The site on this Enterobacteriaceae tail fiber assembly protein mixed short strands with loops, and aromatic and aliphatic side chains with charged ones. A binder had to cover greasy surface while compensating any polar group it took out of water.

Target sequence: GCTFVAPPEDKPTFVTLWNGTEWIYLKDLRGQLAWNTGTREAITILEVGPVPDGYTLKMPGQFDEWNGSAWVKNEEAERAYLIAQADRQKTKLLSAASEQISLLSYAVSSGQA

Starting nanobody (VHH): EVQLVESGGGLVQPGGSLRLSCAASGRTDDLLGLAWFRQAPGQEREFVAGINFVEDTTLYADSVRGRFTNSRDNSKNTLYLQMNSLRAEDTAVYYCAANEYVAVRGFDDPKKWDYWGQGTLVTVSS

Predicted structure:
């Protein structure tokens, strides 16, 4: 005949589940964020069970790419971003300087009679 | 999926020491158990030591308690077994095992573990 085994003691952050043979503990991941390893898009985990295939609980950084077990920074992408940022700042400074030169040139020209 | 790779096995004299390593990779986010098992020739695989993250406990087989120390590095991806005062009966292939769950009973039962490494041989002889 069948023998029922009583559920074990509840534990914070875990859930119990009967797997067909025995009681087991699993992490209760519901409400936690997971990130797609290909797109870096986040989802909220809504169901009891393992982390969905293609997702990780590890939060990616801005330039990270997934190598199969960890996020690894794409150094080339970071360098490109930093160069573009520096170029934008340089353009801003050159535009401000050019405006001051134009104002000065106008003042000099208009002072001639 | 989780991959486990053991290292550190070798030949050592009785009374000597070895430190085994188990590197875990892949989806290690929700592992709840990490353990060492061993198998001597002609014997069934037996529990050596393990970490139960649900109970927050480290367990040891009676035969190794006081001689072996089970630990993890801070990265949580590597399990270590420090084996001191080695005896001839410690000769075995040592296996790392991992689970994404913990069975309420039988933490020491090898049939209840899903992920296994390839094993590393420890030989204790003079």
């Amino acid at each position: 005949g069948c023998t029922f085994v009583a559920p074990p003691e509840d534990k914070p952050t875990f859930v119990t589940l009967w797997n067909g043979t025995e009681w087991i503990y699993l992490k209760d991941l519901r409400g936690q964020l997971a990130w797609n390893t290909g797109t870096r898009e986040a989802i909220t985990i809504l169901e009891v069970g393992p982390v969905p295939d293609g997702y990780t609980l590890k939060m990616p950084g801005q330039f990270d790419e997934w190598n199969g077990s960890a996020w690894v920074k794409n150094e080339e992408a970071e360098r490109a971003y930093l160069i573009a940022q520096a170029d934008r700042q340089k353009t801003k400074l050159l535009s401000a300087a050019s405006e001051q030169i134009s104002l000065l040139s106008y003042a000099v020209s208009s002072g001639q009679a | 999926e989780v991959q486990l790779v053991e290292s550190g096995g070798g030949l050592v004299q009785p009374g000597g020491s070895l430190r085994l390593s188990c590197a875990a990779s892949g989806r290690t986010d929700d592992l709840l158990g990490l353990a060492w098992f061993r198998q001597a020739p002609g014997q069934e695989r037996e529990f050596v030591a393990g970490i139960n993250f649900v109970e927050d406990t480290t367990l040891y087989a009676d035969s190794v308690r006081g001689r072996f120390t089970n630990s993890r590095d801070n990265s949580k991806n590597t399990l270590y077994l420090q084996m001191n005062s080695l005896r001839a009966e410690d000769t075995a292939v040592y296996y790392c095992a991992a689970n994404e769950y913990v069975a309420v009973r039988g933490f020491d039962d090898p049939k209840k573990w899903d992920y296994w490494g390839q094993g590393t041989l420890v030989t204790v002889s003079s």

All structures and outcomes here were computed, and none was tested at the bench. Numbering runs sequentially along each chain, not by an antibody scheme. Each mutant was built on and compared with the template, the best design up to that point.

## Mutant 1: V54I

V54I added one carbon to a CDR2 side chain. The starting nanobody had no reliable docked position, so Val54 had no assignable partners. With isoleucine in place, the binder was predicted to bind worse, and the template stood. The mutant did not dock convincingly either, leaving no contacts to explain the difference.

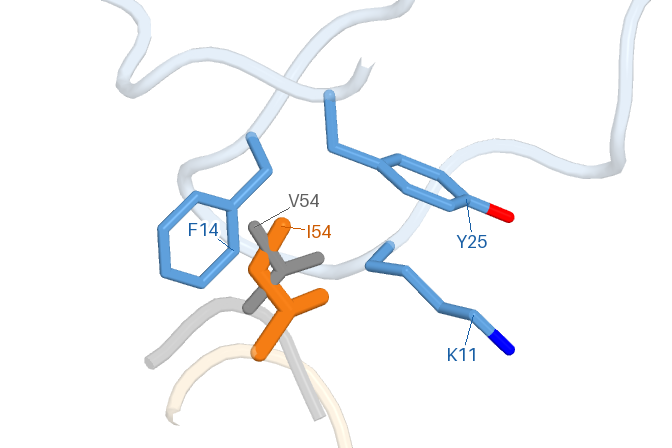
V54I beside target Lys11, Phe14 and Tyr25, with the old side chain gray, the new one orange and target residues blue. Only one of the repeated predictions is pictured each time, with dashes for its possible hydrogen bonds; only those that persist from model to model count as bonds in the text.

## Mutant 2: E100K

E100K reversed a charge in CDR3, where Glu100 likewise had no defined partners. Binding was expected to increase, and this mutant became the template. The nanobody now had a discernible pose, although Lys100 only grazed target Leu26 and Pro50. Such marginal contacts explain little; the gain may have reflected a better charge match to a target that is acidic overall.

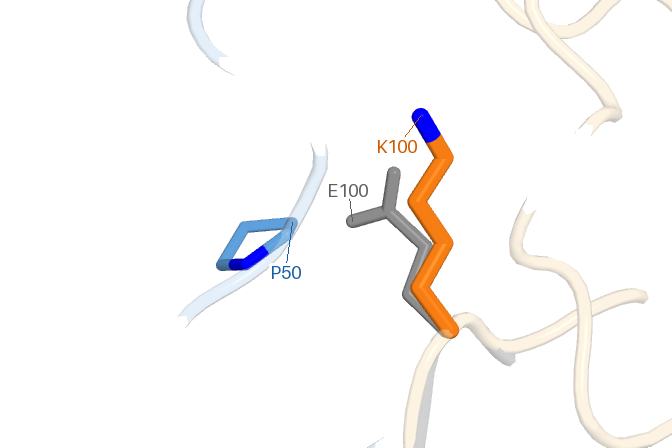
E100K near target Pro50.

## Mutant 3: D29Y and L32W

D29Y and L32W put two aromatics into CDR1. Asp29 had hydrogen-bonded through its backbone to target Lys27, bonded to Thr56 and the Leu57 backbone, and rested against Leu57. Binder Leu32 had packed against target Phe14, Leu26 and Lys27. The double mutant was expected to bind far less tightly and was dropped. No credible pose remained. Lost hydrogen bonds or crowding could have been responsible, and the two substitutions could not be separated.

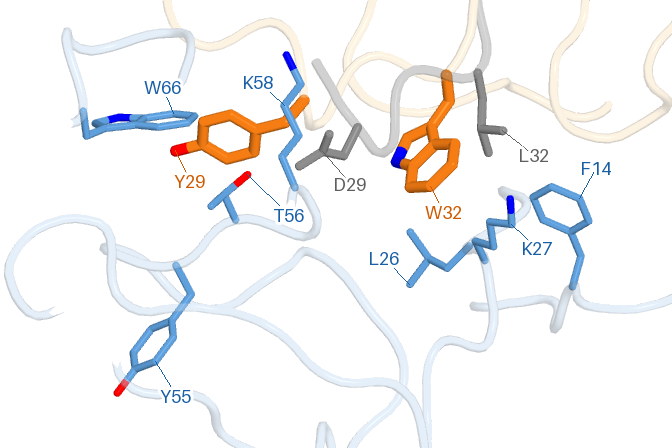
D29Y and L32W among target Phe14, Leu26, Lys27, Tyr55, Thr56, Lys58 and Trp66.

## Mutant 4: D29P

D29P changed only the aspartate that bonded to target Lys27, Thr56 and Leu57. The predicted effect was strongly unfavorable, and the template was kept. The pose was again lost. Proline has neither a carboxylate nor a backbone NH and restricts the loop, so it probably could not sustain that hydrogen-bond network.

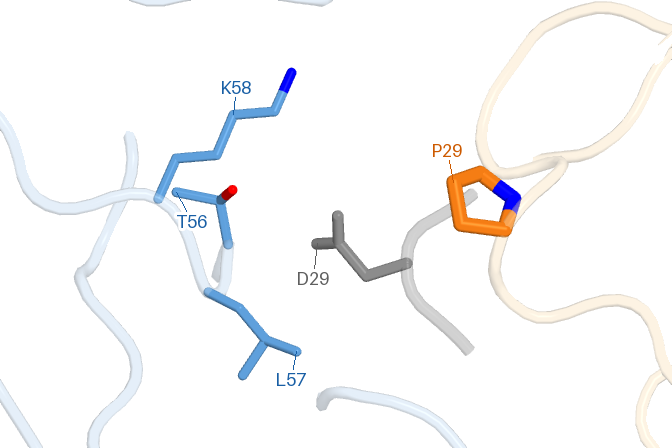
D29P with target Thr56, Leu57 and Lys58.

## Mutant 5: D30F

D30F replaced the next CDR1 aspartate, which lay against target Val51 and hydrogen-bonded to its backbone. With phenylalanine there, modelled binding was worse, so Asp30 stayed. The ring packed against target Leu57 instead, and binder Asp29 lost its bond to Thr56. The new hydrophobic contact apparently did not repay two lost hydrogen bonds.

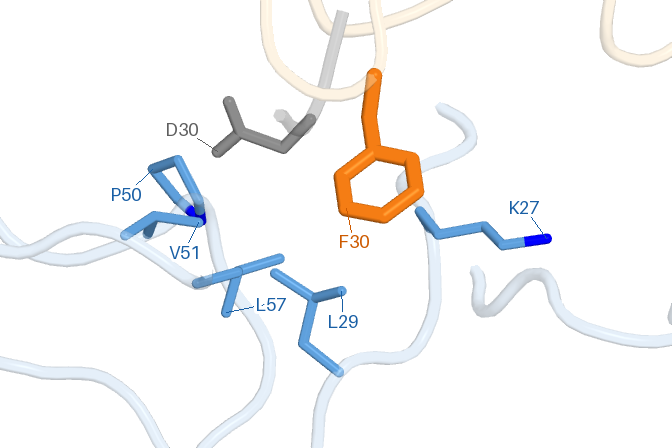
D30F amid target Lys27, Leu29, Pro50, Val51 and Leu57.

## Mutant 6: E55H

E55H removed a CDR2 glutamate that formed a salt bridge with target Lys11. Binding was expected to stay about level, and the template was unchanged. His55 lay against target Lys11 and Tyr25. Packing seems to have offset the ion pair, which may have been worth little if exposed to water.

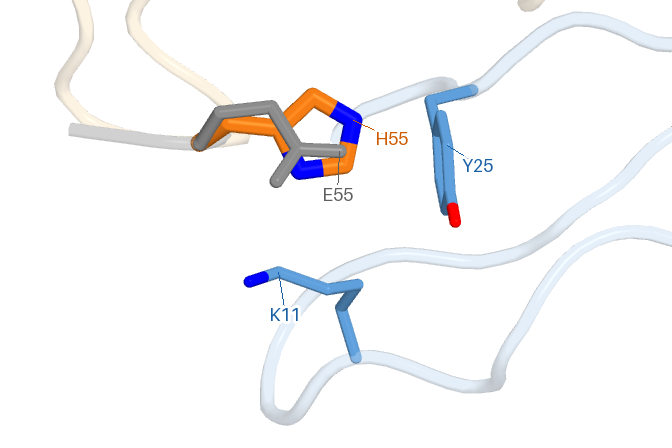
E55H next to target Lys11 and Tyr25.

## Mutant 7: R27Y

R27Y exchanged a CDR1 arginine that hydrogen-bonded to the backbone of target Pro52 and paired with Asp53. The mutant was expected to bind more tightly and became the template. Tyr27 packed against target Thr37, Gly54, Tyr55 and Trp66 and hydrogen-bonded to Thr37, while binder Asp29 gained a salt bridge to target Lys58. Tyrosine probably suited this patch because it could both cover surface and satisfy a polar partner.

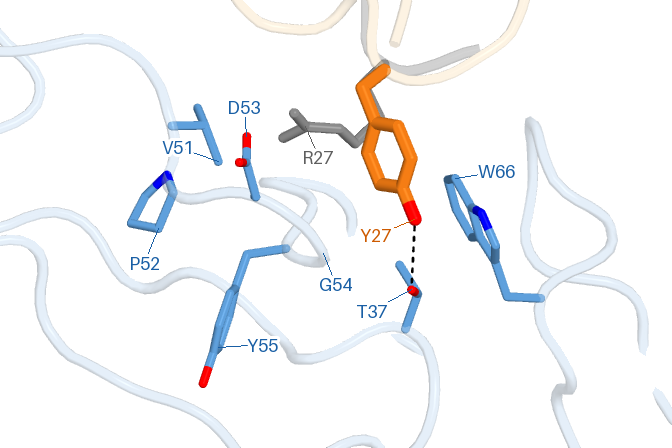
R27Y with target Thr37, Val51, Pro52, Asp53, Gly54, Tyr55 and Trp66.

## Mutant 8: D29R

D29R reversed the charge of the aspartate that now paired with target Lys58, in addition to its bonds to Lys27, Thr56 and Leu57. The computed effect on binding was severely unfavorable, and Asp29 was retained. The mutant had no dependable pose. Arginine would bring positive charge toward Lys58, but since the neutral replacements also lost the pose, the common cause was more likely the loss of a short hydrogen-bond acceptor.

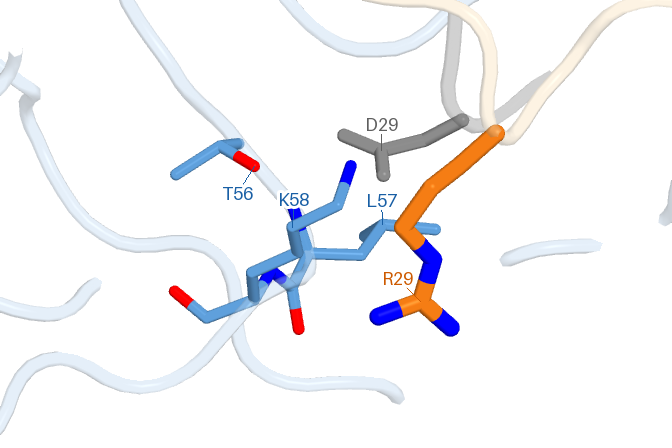
D29R laid onto the earlier design's pose, with target Thr56, Leu57 and Lys58.

## Mutant 9: F53G and A103V

F53G removed a CDR2 ring that only brushed target Phe14, and A103V enlarged a CDR3 residue in faint contact with target Glu22, Trp23 and Ile24. With both in place, the binder plausibly bound better in the model, and both were carried forward. Gly53 still just reached Phe14, whereas Val103 packed against Glu22. Valine's added surface and liking for extended backbone may have helped, as may shedding an underused ring, but neither could be credited alone.

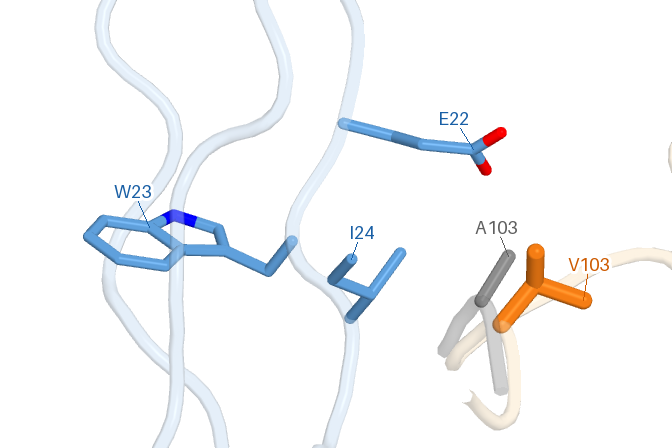
A103V alongside target Glu22, Trp23 and Ile24.

## Mutant 10: Y27F

Y27F deleted just the hydroxyl from the binder tyrosine that bonded to target Thr37 and packed against it, Gly54, Tyr55 and Trp66. Binding was expected to fall steeply, and the template stood. Phe27 made no lasting contact. Binder Thr28 moved against target Tyr55 and Thr56, bonding to the Tyr55 backbone, but Asp29 lost its hydrogen bonds to target Lys27, Thr56 and Leu57. The hydroxyl appears to have located the ring, and with it the neighboring loop.

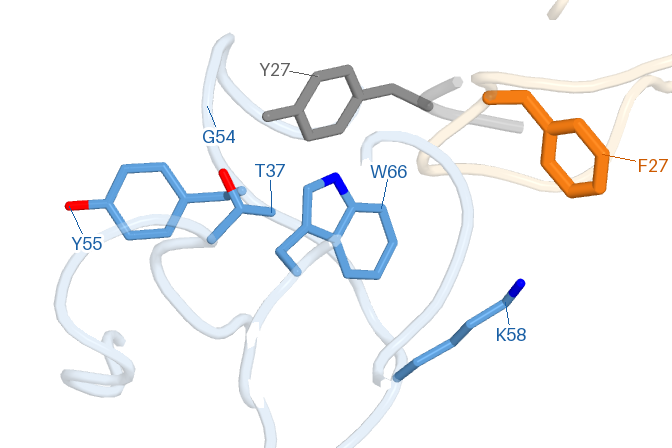
Y27F with target Thr37, Gly54, Tyr55, Lys58 and Trp66.

## Mutant 11: Y101P

Y101P replaced a CDR3 tyrosine that lay against target Ile24 and Leu26. The mutant was expected to bind much less tightly and was set aside. Pro101 touched the same two residues and binder Val104 gained contact with Ile24, but binder Glu55 lost its salt bridge to target Lys11. These changes hardly accounted for so large a drop. Proline may have covered less surface or strained the backbone where CDR3 paired with the target's strand.

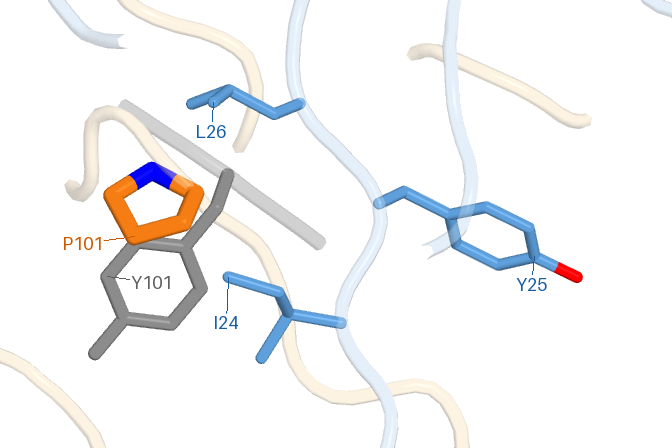
Y101P against target Ile24, Tyr25 and Leu26.

## Mutant 12: V104L and R105N

V104L and R105N altered adjacent CDR3 residues. Val104 had packed against target Pro8, Trp23 and Tyr25, with a backbone-to-backbone hydrogen bond to Trp23; Arg105 had scarcely reached target Glu22. The predicted effect was roughly neutral, and neither was adopted. Leu104 kept the packing partners without the backbone bond, Asn105 remained peripheral, and binder Lys112 no longer packed against Glu22. The patch seemed to accept either aliphatic residue, though opposing effects could have cancelled.

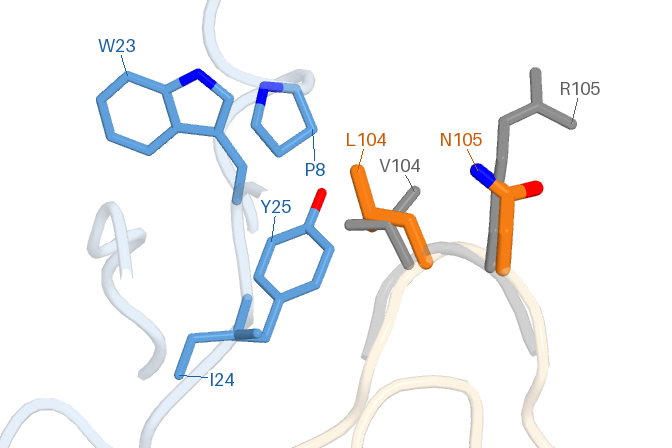
V104L and R105N near target Pro8, Trp23, Ile24 and Tyr25.

## Mutant 13: Y27V

Y27V put a small branched residue in place of the tyrosine spanning target Thr37, Gly54, Tyr55 and Trp66. With valine there, predicted binding was far worse, so Tyr27 remained. Val27 merely skimmed target Lys58. Binder Asp29 now touched target Val51 and lost the same three hydrogen bonds as with Y27F. Arginine and tyrosine had each offered a long reach and a polar tip, which suggested that CDR1 needed such a tether.

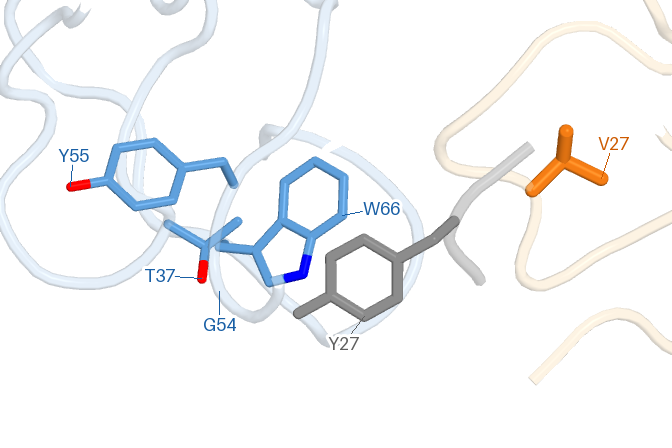
Y27V with target Thr37, Gly54, Tyr55 and Trp66.

## Mutant 14: L32F

L32F enlarged the CDR1 leucine seated against target Phe14, Leu26 and Lys27. Binding was expected to decrease sharply, and the template was kept. Of those partners, Phe32 retained only Lys27. Binder Val104 gained contact with target Ile24 but lost its backbone bond to Trp23; binder Val103 left target Glu22, and Asp29 lost its backbone bond to Lys27. A rigid ring probably fitted poorly and displaced both loops, which could also apply to the earlier tryptophan.

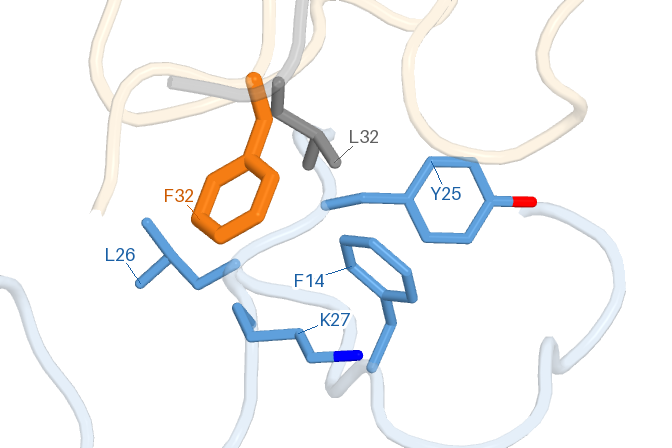
L32F among target Phe14, Tyr25, Leu26 and Lys27.

## Mutant 15: V54S

V54S made a small polar residue of the CDR2 valine, which in this template packed against target Lys11, Phe14 and Tyr25. The mutant was expected to bind less tightly and was not kept. Ser54 hydrogen-bonded to Lys11 and still touched both rings. Binder Leu31 gained a backbone bond to target Lys27, and binder Glu55 packed against Lys11. These gains evidently did not outweigh the smaller nonpolar surface. Since isoleucine had also fared worse, albeit without a reliable pose, valine's size may have mattered too.

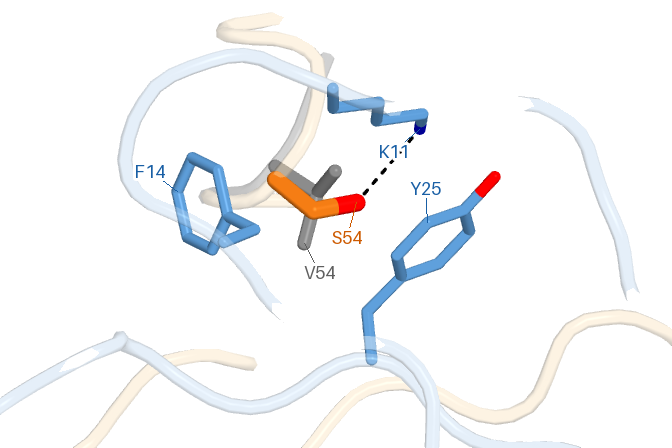
V54S beside target Lys11, Phe14 and Tyr25.

## Mutant 16: Y27R and V103A

Y27R and V103A restored two starting residues, replacing the tyrosine on target Thr37, Gly54, Tyr55 and Trp66 and the valine on target Glu22. The modelled effect was unfavorable, and the template stood. Arg27 returned to target Pro52 and Asp53, and Ala103 to its faint contacts with Glu22, Trp23 and Ile24. The loss agreed with the earlier gain from R27Y alone, but left Val103's contribution unresolved.

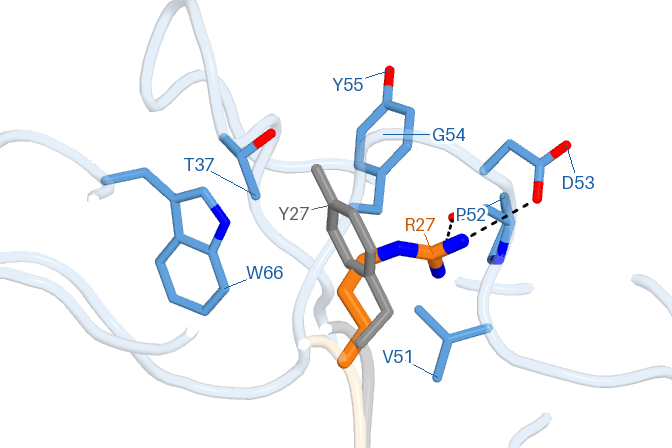
Y27R with target Thr37, Val51, Pro52, Asp53, Gly54, Tyr55 and Trp66.

## What the predictions favored

The best design was mutant 9, carrying R27Y, F53G, E100K and A103V. It was predicted to bind far better than the start, with moderate confidence in its interface.

Final sequence: EVQLVESGGGLVQPGGSLRLSCAASGYTDDLLGLAWFRQAPGQEREFVAGINGVEDTTLYADSVRGRFTNSRDNSKNTLYLQMNSLRAEDTAVYYCAANKYVVVRGFDDPKKWDYWGQGTLVTVSS

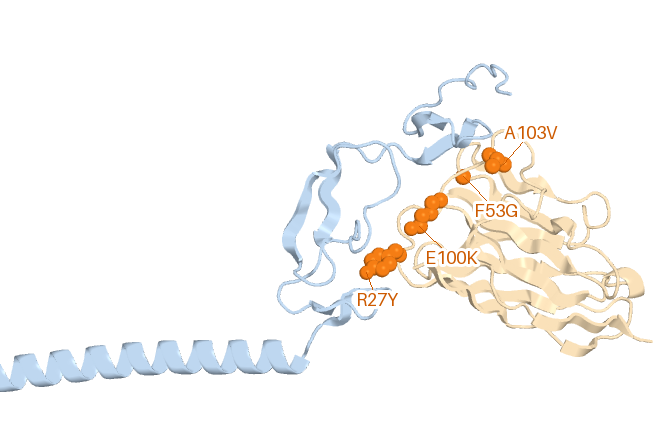
The final complex, with the target pale blue, the binder pale orange and side chains differing from the start as orange spheres.

The predictions favored a precisely anchored CDR1: tyrosine at binder position 27 to reach target Thr37 and Trp66, aspartate at 29 for target Thr56, Leu57 and Lys58, aspartate at 30 for the Val51 backbone, and leucine at 32 against Phe14, Leu26 and Lys27. In CDR2 they favored valine at 54, while 55 accepted glutamate or histidine.

In CDR3, binder Val102 and Val104 paired through their backbones with target Tyr25 and Trp23. Tyr101 and an aliphatic residue at 104 covered the adjoining nonpolar surface, and binder Lys112 formed a salt bridge with target Glu22. Lysine was preferred to glutamate at 100, and Gly53 and Val103 were supported only as a pair.

The changes to avoid, by these predictions, were purely hydrophobic residues at 27, replacement of Asp29, aromatic rings at 30 or 32, serine or isoleucine at 54, and proline at 101.